# Substitutions in a nanobody against an Imperialibacter response regulator

The surface covered by this nanobody spans a beta strand, nearby helices and loops, and mixes aromatic, aliphatic and charged side chains. It belongs to a two-component response regulator from Imperialibacter, and the sequence used may be a single domain of that protein.

Target: MIQETEDQPYLLLADDSEEDADLTARVLRGGKLIEHVVHFYDGAQLLDYVFSSSFRAHPLLLLLDLDMPKTHGLEVLRKMKGDGDKKHIPVVVMSGCSDEGVIKQTYELGVNGFVRKHTQFEKFKEEILHVGEFWLKTNYYPGFWNSRQV

Starting nanobody: DVQLVESGGGLVQPGGSLRLSCAASGFTSRIISMGWFRQAPGKEREFIGAIRWSSGSTFYAVSEWGRFTISRDNSKNTLYLQMNSLRPEDTAVYYCAAAIYAISNSPEFYNYWGQGTLVTVSS

Computed backbone of the complex, before any changes:
Amino acid sequence: MIQETEDQPYLLLADDSEEDADLTARVLRGGKLIEHVVHFYDGAQLLDYVFSSSFRAHPLLLLLDLDMPKTHGLEVLRKMKGDGDKKHIPVVVMSGCSDEGVIKQTYELGVNGFVRKHTQFEKFKEEILHVGEFWLKTNYYPGFWNSRQV
Amino acid sequence: DVQLVESGGGLVQPGGSLRLSCAASGFTSRIISMGWFRQAPGKEREFIGAIRWSSGSTFYAVSEWGRFTISRDNSKNTLYLQMNSLRPEDTAVYYCAAAIYAISNSPEFYNYWGQGTLVTVSS
């Protein structure tokens, strides 16, 4: 059976705040930046998926909330960027914390971007649109071709 | 293995209401989220909404849904879809789905599916 080559582009979102996740998805869809968003409530569930046989290669972006319970976002970042097969996946961290030490640590781990999670709705929306425009429309990424294995 | 069985479909007049149920059985402790999809003839499967199983919090399609409400009964491992003010364009096969990793509006991220229940909205 020849598999169809039209796997739709998708975004991974790891955030334990359902309100933030819903808003992020609405902003990105309203901006026509991405239709399909896969929401993970915590980092362990994200890692279980990404390192499973069910993982679909080449998500366009991981938006990672740093302050998730259970598995800290830094641990997620470390595992993603420490793996030869996953490190190419862009990871943009979102955090309500602007501690310079934390920011530096994420960059030492190889994060692709660090965005502050604003409490003001309009500023949060603006930041999500900026991230989406670059990573989902402008960025050139590996493996967006047909998913059919040749 | 998780099994999902939908029920509650049928014929209803425009403006009417219907409540769909989806009973989950088997290894249900692995379920992270459950959702409702529908597929009208000749169309692709469309996301309606999903619920995080542990918390009960819901995630709906971007379209203004006001008419549809998702709920669950954790003690019965049952997912519900309450549909109100039904219109002919709501005619479709309605599917229940369960995911073991995440919650998503994309059908490809759901690991288990029911057989579907037909809803026909017609005078």

All structures and effects on binding described here came from calculation, not experiment. Each round applied one or two substitutions to the best design so far. Residues are numbered sequentially along each chain, not by an antibody scheme.

## Round 1: isoleucine 103 to leucine

Changing isoleucine 103 to leucine, in the nanobody's CDR3 loop, left predicted binding about the same. The backbone hydrogen bond to target His39 survived, while packing against that histidine was lost and binder Phe59 gained contact with target Asp22. These shifts may have offset each other, and isoleucine stayed.

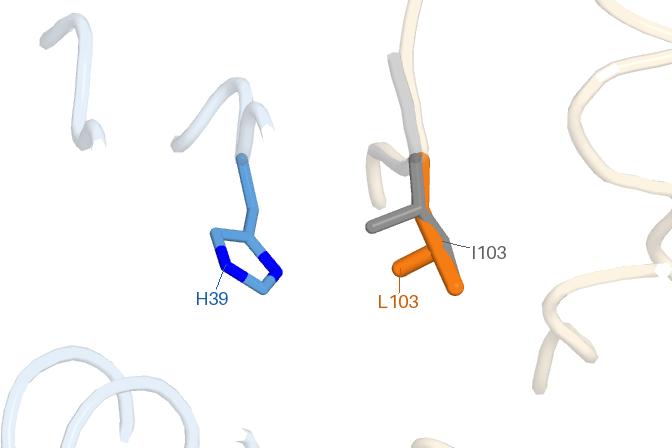
Isoleucine 103 to leucine beside target His39, with the old side chain gray, the new one orange and the target blue. Here and below, any dashes link polar atoms that lie close in one sampled model; the text follows the consensus of the predictions, so the two can differ.

## Round 2: tyrosine 101 to asparagine, phenylalanine 109 to glutamate

The calculation disfavored this CDR3 pair. Binder Tyr101 had rested against target Asp48 and Tyr49, and binder Phe109 against target Tyr10, Val38 and Tyr49. The variant could not be placed reliably. Lost aromatic packing is a plausible cause, but neither substitution can be blamed alone.

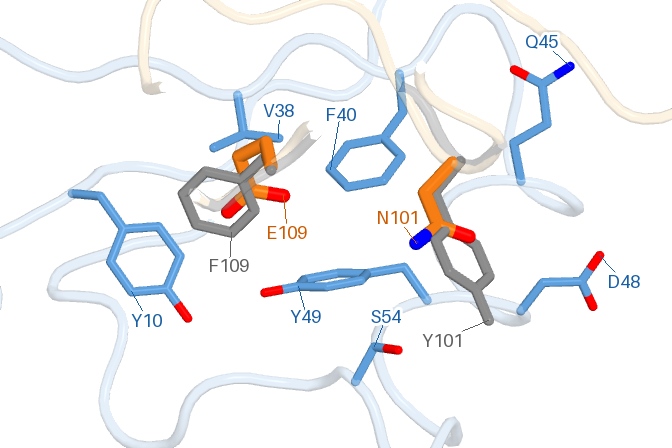
Tyrosine 101 to asparagine and phenylalanine 109 to glutamate, overlaid on the earlier pose near target Tyr10, Val38, Asp48 and Tyr49.

## Round 3: phenylalanine 109 to tyrosine

Predicted affinity was lower with phenylalanine 109 changed to tyrosine. Only a hydroxyl was added, yet the binding geometry became uncertain. The space by target Tyr10, Val38 and Tyr49 may not accommodate a polar tip on a rigid ring.

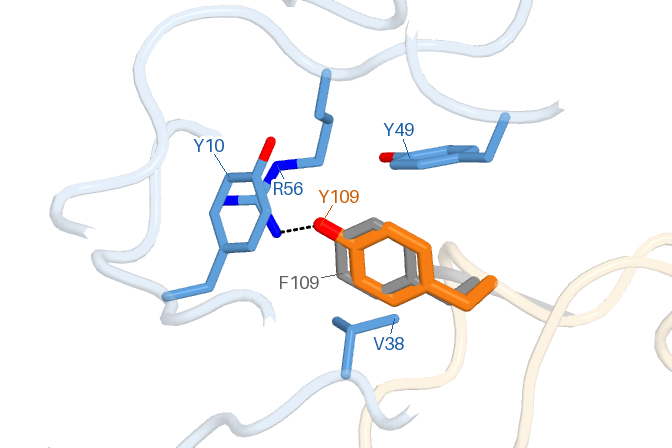
Phenylalanine 109 to tyrosine among target Tyr10, Val38 and Tyr49.

## Round 4: phenylalanine 109 to arginine

Taking phenylalanine 109 to arginine reduced predicted binding. No dependable model showed what replaced the ring's contacts. A long, positive side chain may be a poor neighbor for the target's hydrophobic Val38 and positive Arg56.

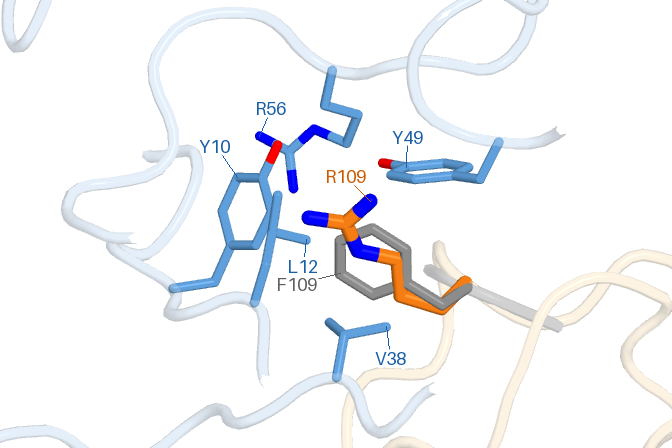
Phenylalanine 109 to arginine, overlaid on the earlier pose near target Tyr10, Val38, Tyr49 and Arg56.

## Round 5: alanine 102 to leucine

Alanine 102 to leucine, in CDR3, was disfavored by the calculation. The alanine had sat against target Phe40, and the variant found no convincing fit. Leucine probably needed more room than a site suited to a methyl group could offer.

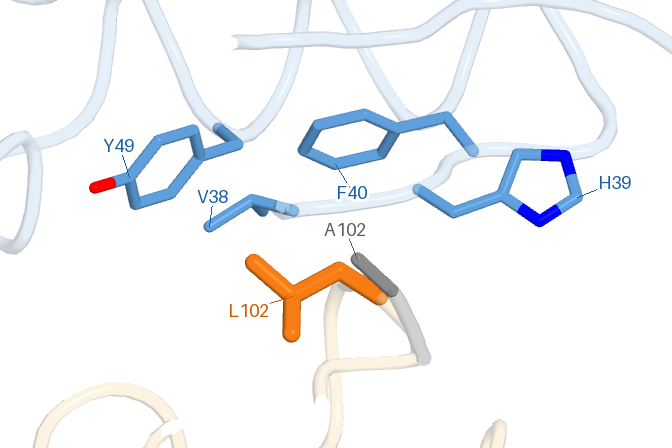
Alanine 102 to leucine beside target Phe40 and Tyr49.

## Round 6: tyrosine 101 to asparagine, alanine 102 to asparagine

With asparagine at both positions, predicted affinity was lower. The original residues had covered target Asp48, Tyr49 and Phe40, whereas the variant's placement was uncertain. Polar amides may suit this largely aromatic patch poorly, though their separate effects are unknown.

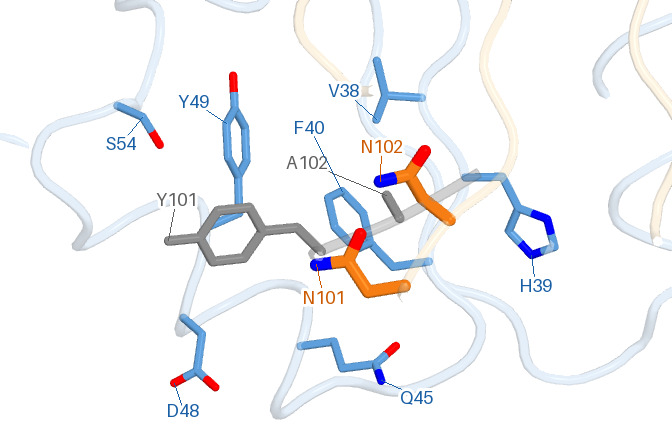
Tyrosine 101 and alanine 102 to asparagine near target Phe40, Asp48 and Tyr49.

## Round 7: arginine 52 to tyrosine

In CDR2, arginine 52 to tyrosine left predicted binding essentially unchanged. Arginine had leaned on target Tyr41. Tyrosine instead lay against target Glu18 and His39 and hydrogen-bonded to the histidine, apparently an even trade. The starting nanobody remained the best design so far.

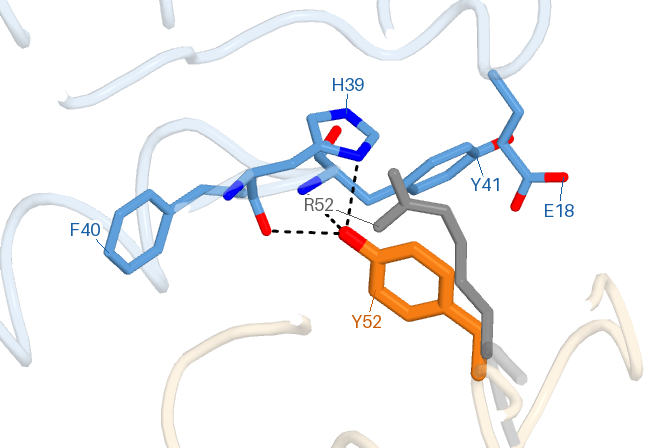
Arginine 52 to tyrosine among target Glu18, His39 and Tyr41.

## Round 8: phenylalanine 109 to glutamine

Phenylalanine 109 to glutamine improved predicted binding and was carried forward. Glutamine gave up contact with target Tyr10, kept the packing against Val38 and Tyr49, and added a hydrogen bond to Tyr49. Being flexible and neutral, it could perhaps place a polar group where rigid tyrosine and charged arginine could not.

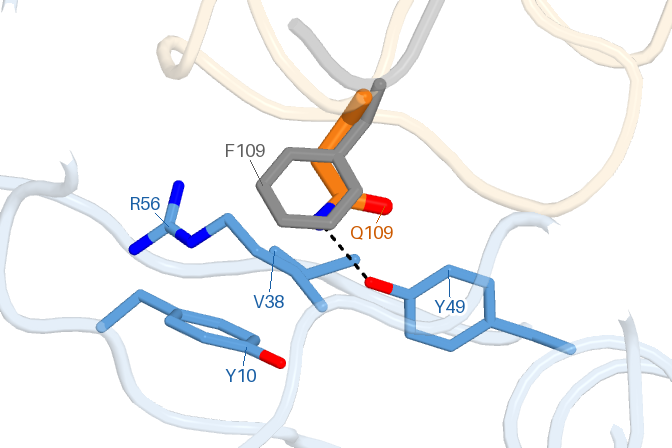
Phenylalanine 109 to glutamine beside target Tyr10, Val38 and Tyr49.

## Round 9: serine 104 to isoleucine, proline 107 to arginine

Together, these CDR3 substitutions greatly reduced predicted binding. Binder Ser104 had hydrogen-bonded to the backbone of target Val37 and touched Val38, while binder Pro107 only grazed target His36. No trustworthy pose emerged. Isoleucine lacks serine's hydroxyl, and removing proline can loosen a loop, so either could have contributed.

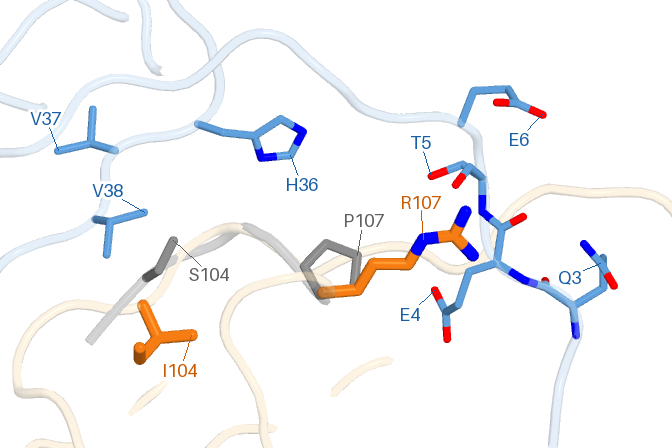
Serine 104 to isoleucine and proline 107 to arginine, overlaid on the earlier pose near target His36, Val37 and Val38.

## Round 10: isoleucine 32 to valine

Predicted affinity was higher after isoleucine 32 to valine in CDR1, and valine joined Gln109 in the best design so far. Isoleucine had made only marginal contact with target Gln45, whereas valine settled against it. The shorter side chain may have allowed a closer approach.

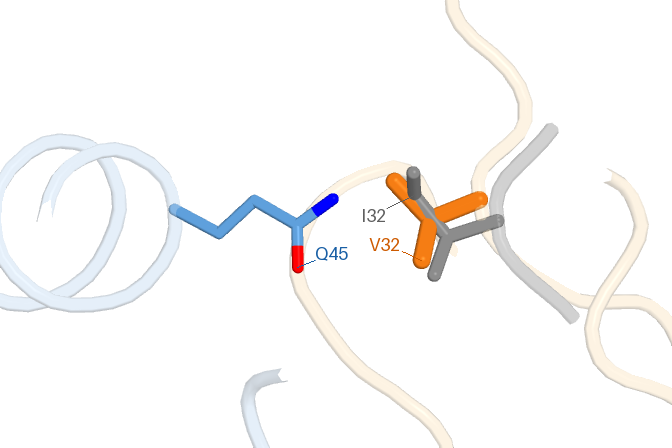
Isoleucine 32 to valine beside target Gln45.

## Round 11: arginine 52 to glycine

The calculation strongly disfavored arginine 52 to glycine. In the best design so far, this arginine now formed a salt bridge with target Glu18 and a hydrogen bond to His39, as well as touching Tyr41. Glycine has no side chain to do any of this, which likely explains why the variant lacked a clear binding mode.

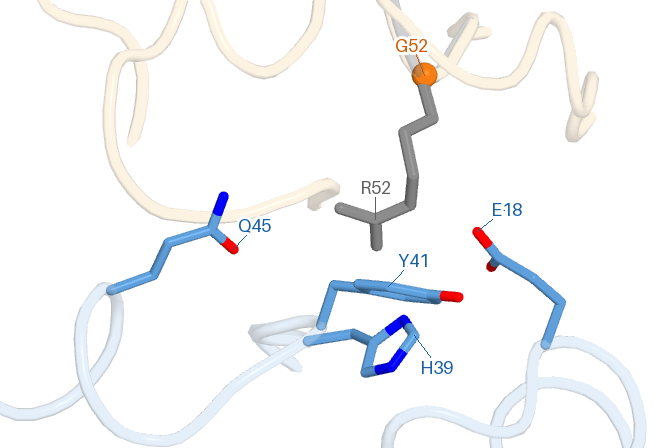
Arginine 52 to glycine, overlaid on the earlier pose near target Glu18, His39 and Tyr41.

## Round 12: serine 57 to lysine

Serine 57 to lysine, in CDR2, made no appreciable difference to predicted binding and was not kept. The serine by now only brushed target Glu18. Lysine packed against that glutamate but formed no salt bridge in the model, despite their opposite charges.

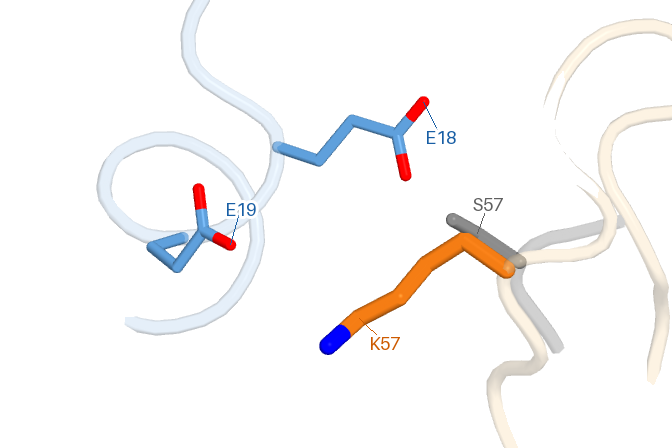
Serine 57 to lysine near target Glu18 and Glu19.

## Round 13: tyrosine 101 to tryptophan

Changing tyrosine 101 to tryptophan gave much lower predicted affinity. The larger ring retained tyrosine's contacts with target Asp48, Tyr49 and Ser52 and also reached Phe40 and Ser54. The contacts do not explain the loss, but they show that touching more of a target need not help.

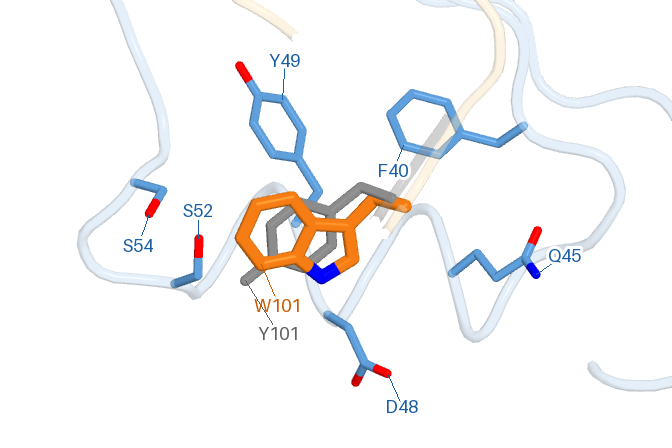
Tyrosine 101 to tryptophan among target Phe40, Asp48, Tyr49, Ser52 and Ser54.

## Round 14: isoleucine 103 to aspartate

Predicted binding was sharply reduced by isoleucine 103 to aspartate. Isoleucine had lain against target His39 and paired with its backbone, and the variant could not be positioned with confidence. Since leucine had been tolerated, the site seems to prefer a hydrophobic side chain to a short, charged one that is costly to pull out of water.

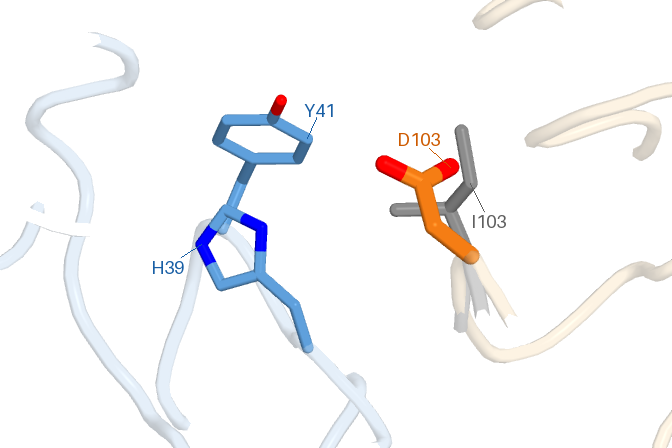
Isoleucine 103 to aspartate beside target His39 and Tyr41.

## Round 15: serine 106 to aspartate, glutamate 108 to leucine

This CDR3 pair greatly improved predicted binding, and both substitutions were kept. Binder Asp106 preserved serine's contact with target His36 and added a salt bridge to target Arg56. Binder Leu108 packed against that same arginine, where glutamate had only skimmed target Glu6, Asp7 and Arg56. Moving the negative charge may have engaged the arginine while easing repulsion from the acidic loop, but the gain belongs to the pair.

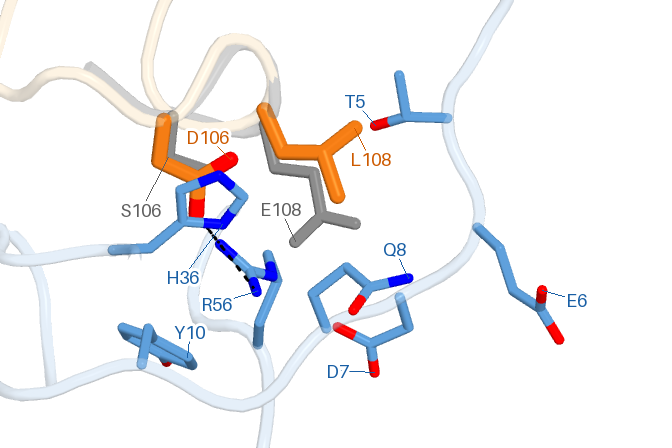
Serine 106 to aspartate and glutamate 108 to leucine near target Glu6, Asp7, His36 and Arg56.

## Round 16: arginine 52 to tyrosine

Applied to the updated design, arginine 52 to tyrosine was strongly disfavored by the calculation, and it yielded no reliable complex. In round 7, the same substitution had replaced an arginine that merely touched target Tyr41. Here it also removed a salt bridge to target Glu18 and a hydrogen bond to His39, which may be why a once neutral exchange became costly.

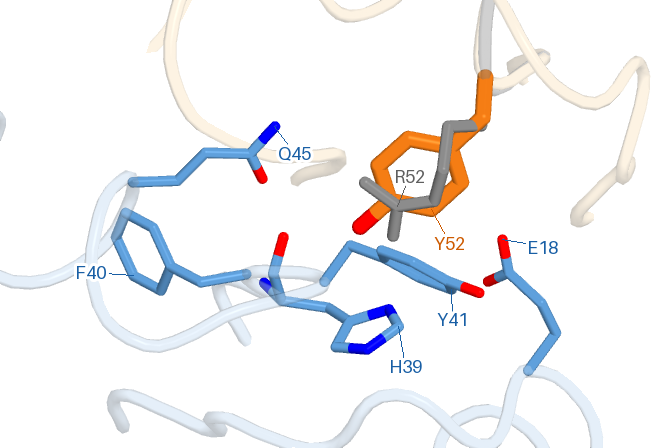
Arginine 52 to tyrosine, overlaid on the earlier pose near target Glu18, His39 and Tyr41.

## Round 17: valine 32 to asparagine, aspartate 106 to asparagine

Predicted affinity was far lower with these two substitutions, and neither was kept. Binder Asn32 replaced valine's packing against target Gln45 with a hydrogen bond. Binder Asn106 still touched target His36 but lost the salt bridge to Arg56.

Other contacts shifted too. Binder Asn105 traded its hydrogen bond to the backbone of target Val37 for one to His36, binder Gln109 stopped packing against target Tyr49, and binder Tyr101 reached target Phe40. The missing salt bridge may have mattered, but its share cannot be separated from the rest.

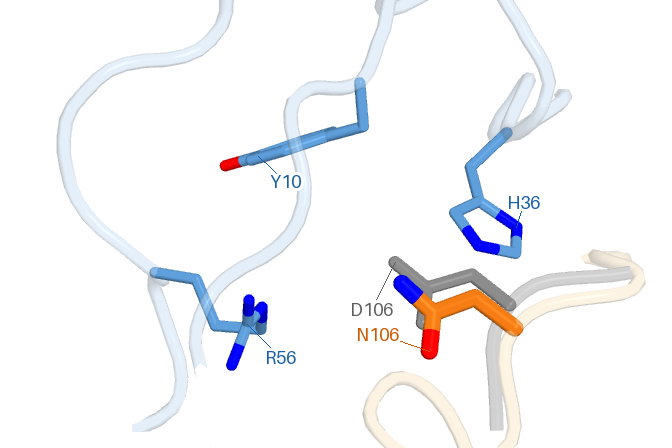
Aspartate 106 to asparagine near target Tyr10, His36 and Arg56.

## The resulting design

The best design overall came from round 15 and combined isoleucine 32 to valine, serine 106 to aspartate, glutamate 108 to leucine and phenylalanine 109 to glutamine. Its predicted binding was greatly improved over the start, with moderate confidence in the modelled interface.

Final nanobody: DVQLVESGGGLVQPGGSLRLSCAASGFTSRIVSMGWFRQAPGKEREFIGAIRWSSGSTFYAVSEWGRFTISRDNSKNTLYLQMNSLRPEDTAVYYCAAAIYAISNDPLQYNYWGQGTLVTVSS

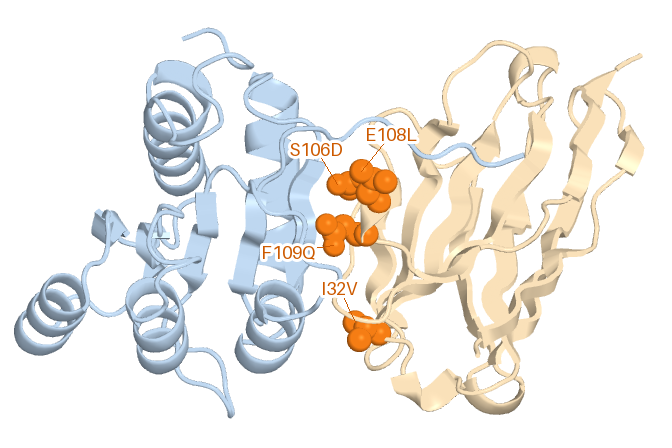
The final complex, with the target pale blue, the binder pale orange and side chains that differ from the start as orange spheres.

## What this target wants from a binder

The predictions favored a CDR3 lying along the target strand from His36 to Phe40. On the binder, that meant small Ala102 against target Phe40 and a hydrophobic residue at 103, its backbone paired with target His39. Binder Ser104 and Asn105 supplied hydrogen bonds to the target backbone, though neither was tested alone. Around target Tyr49, the calculation preferred tyrosine at binder position 101 and neutral, flexible glutamine at 109.

The favored design also matched charges, with binder Arg52 facing target Glu18 and binder Asp106, accompanied by Leu108, facing target Arg56. Compact valine at binder position 32 suited target Gln45.

The predictions argued against extra bulk at binder positions 101 and 102, aspartate at 103, tyrosine or arginine at 109, and replacing Arg52 once its salt bridge had formed.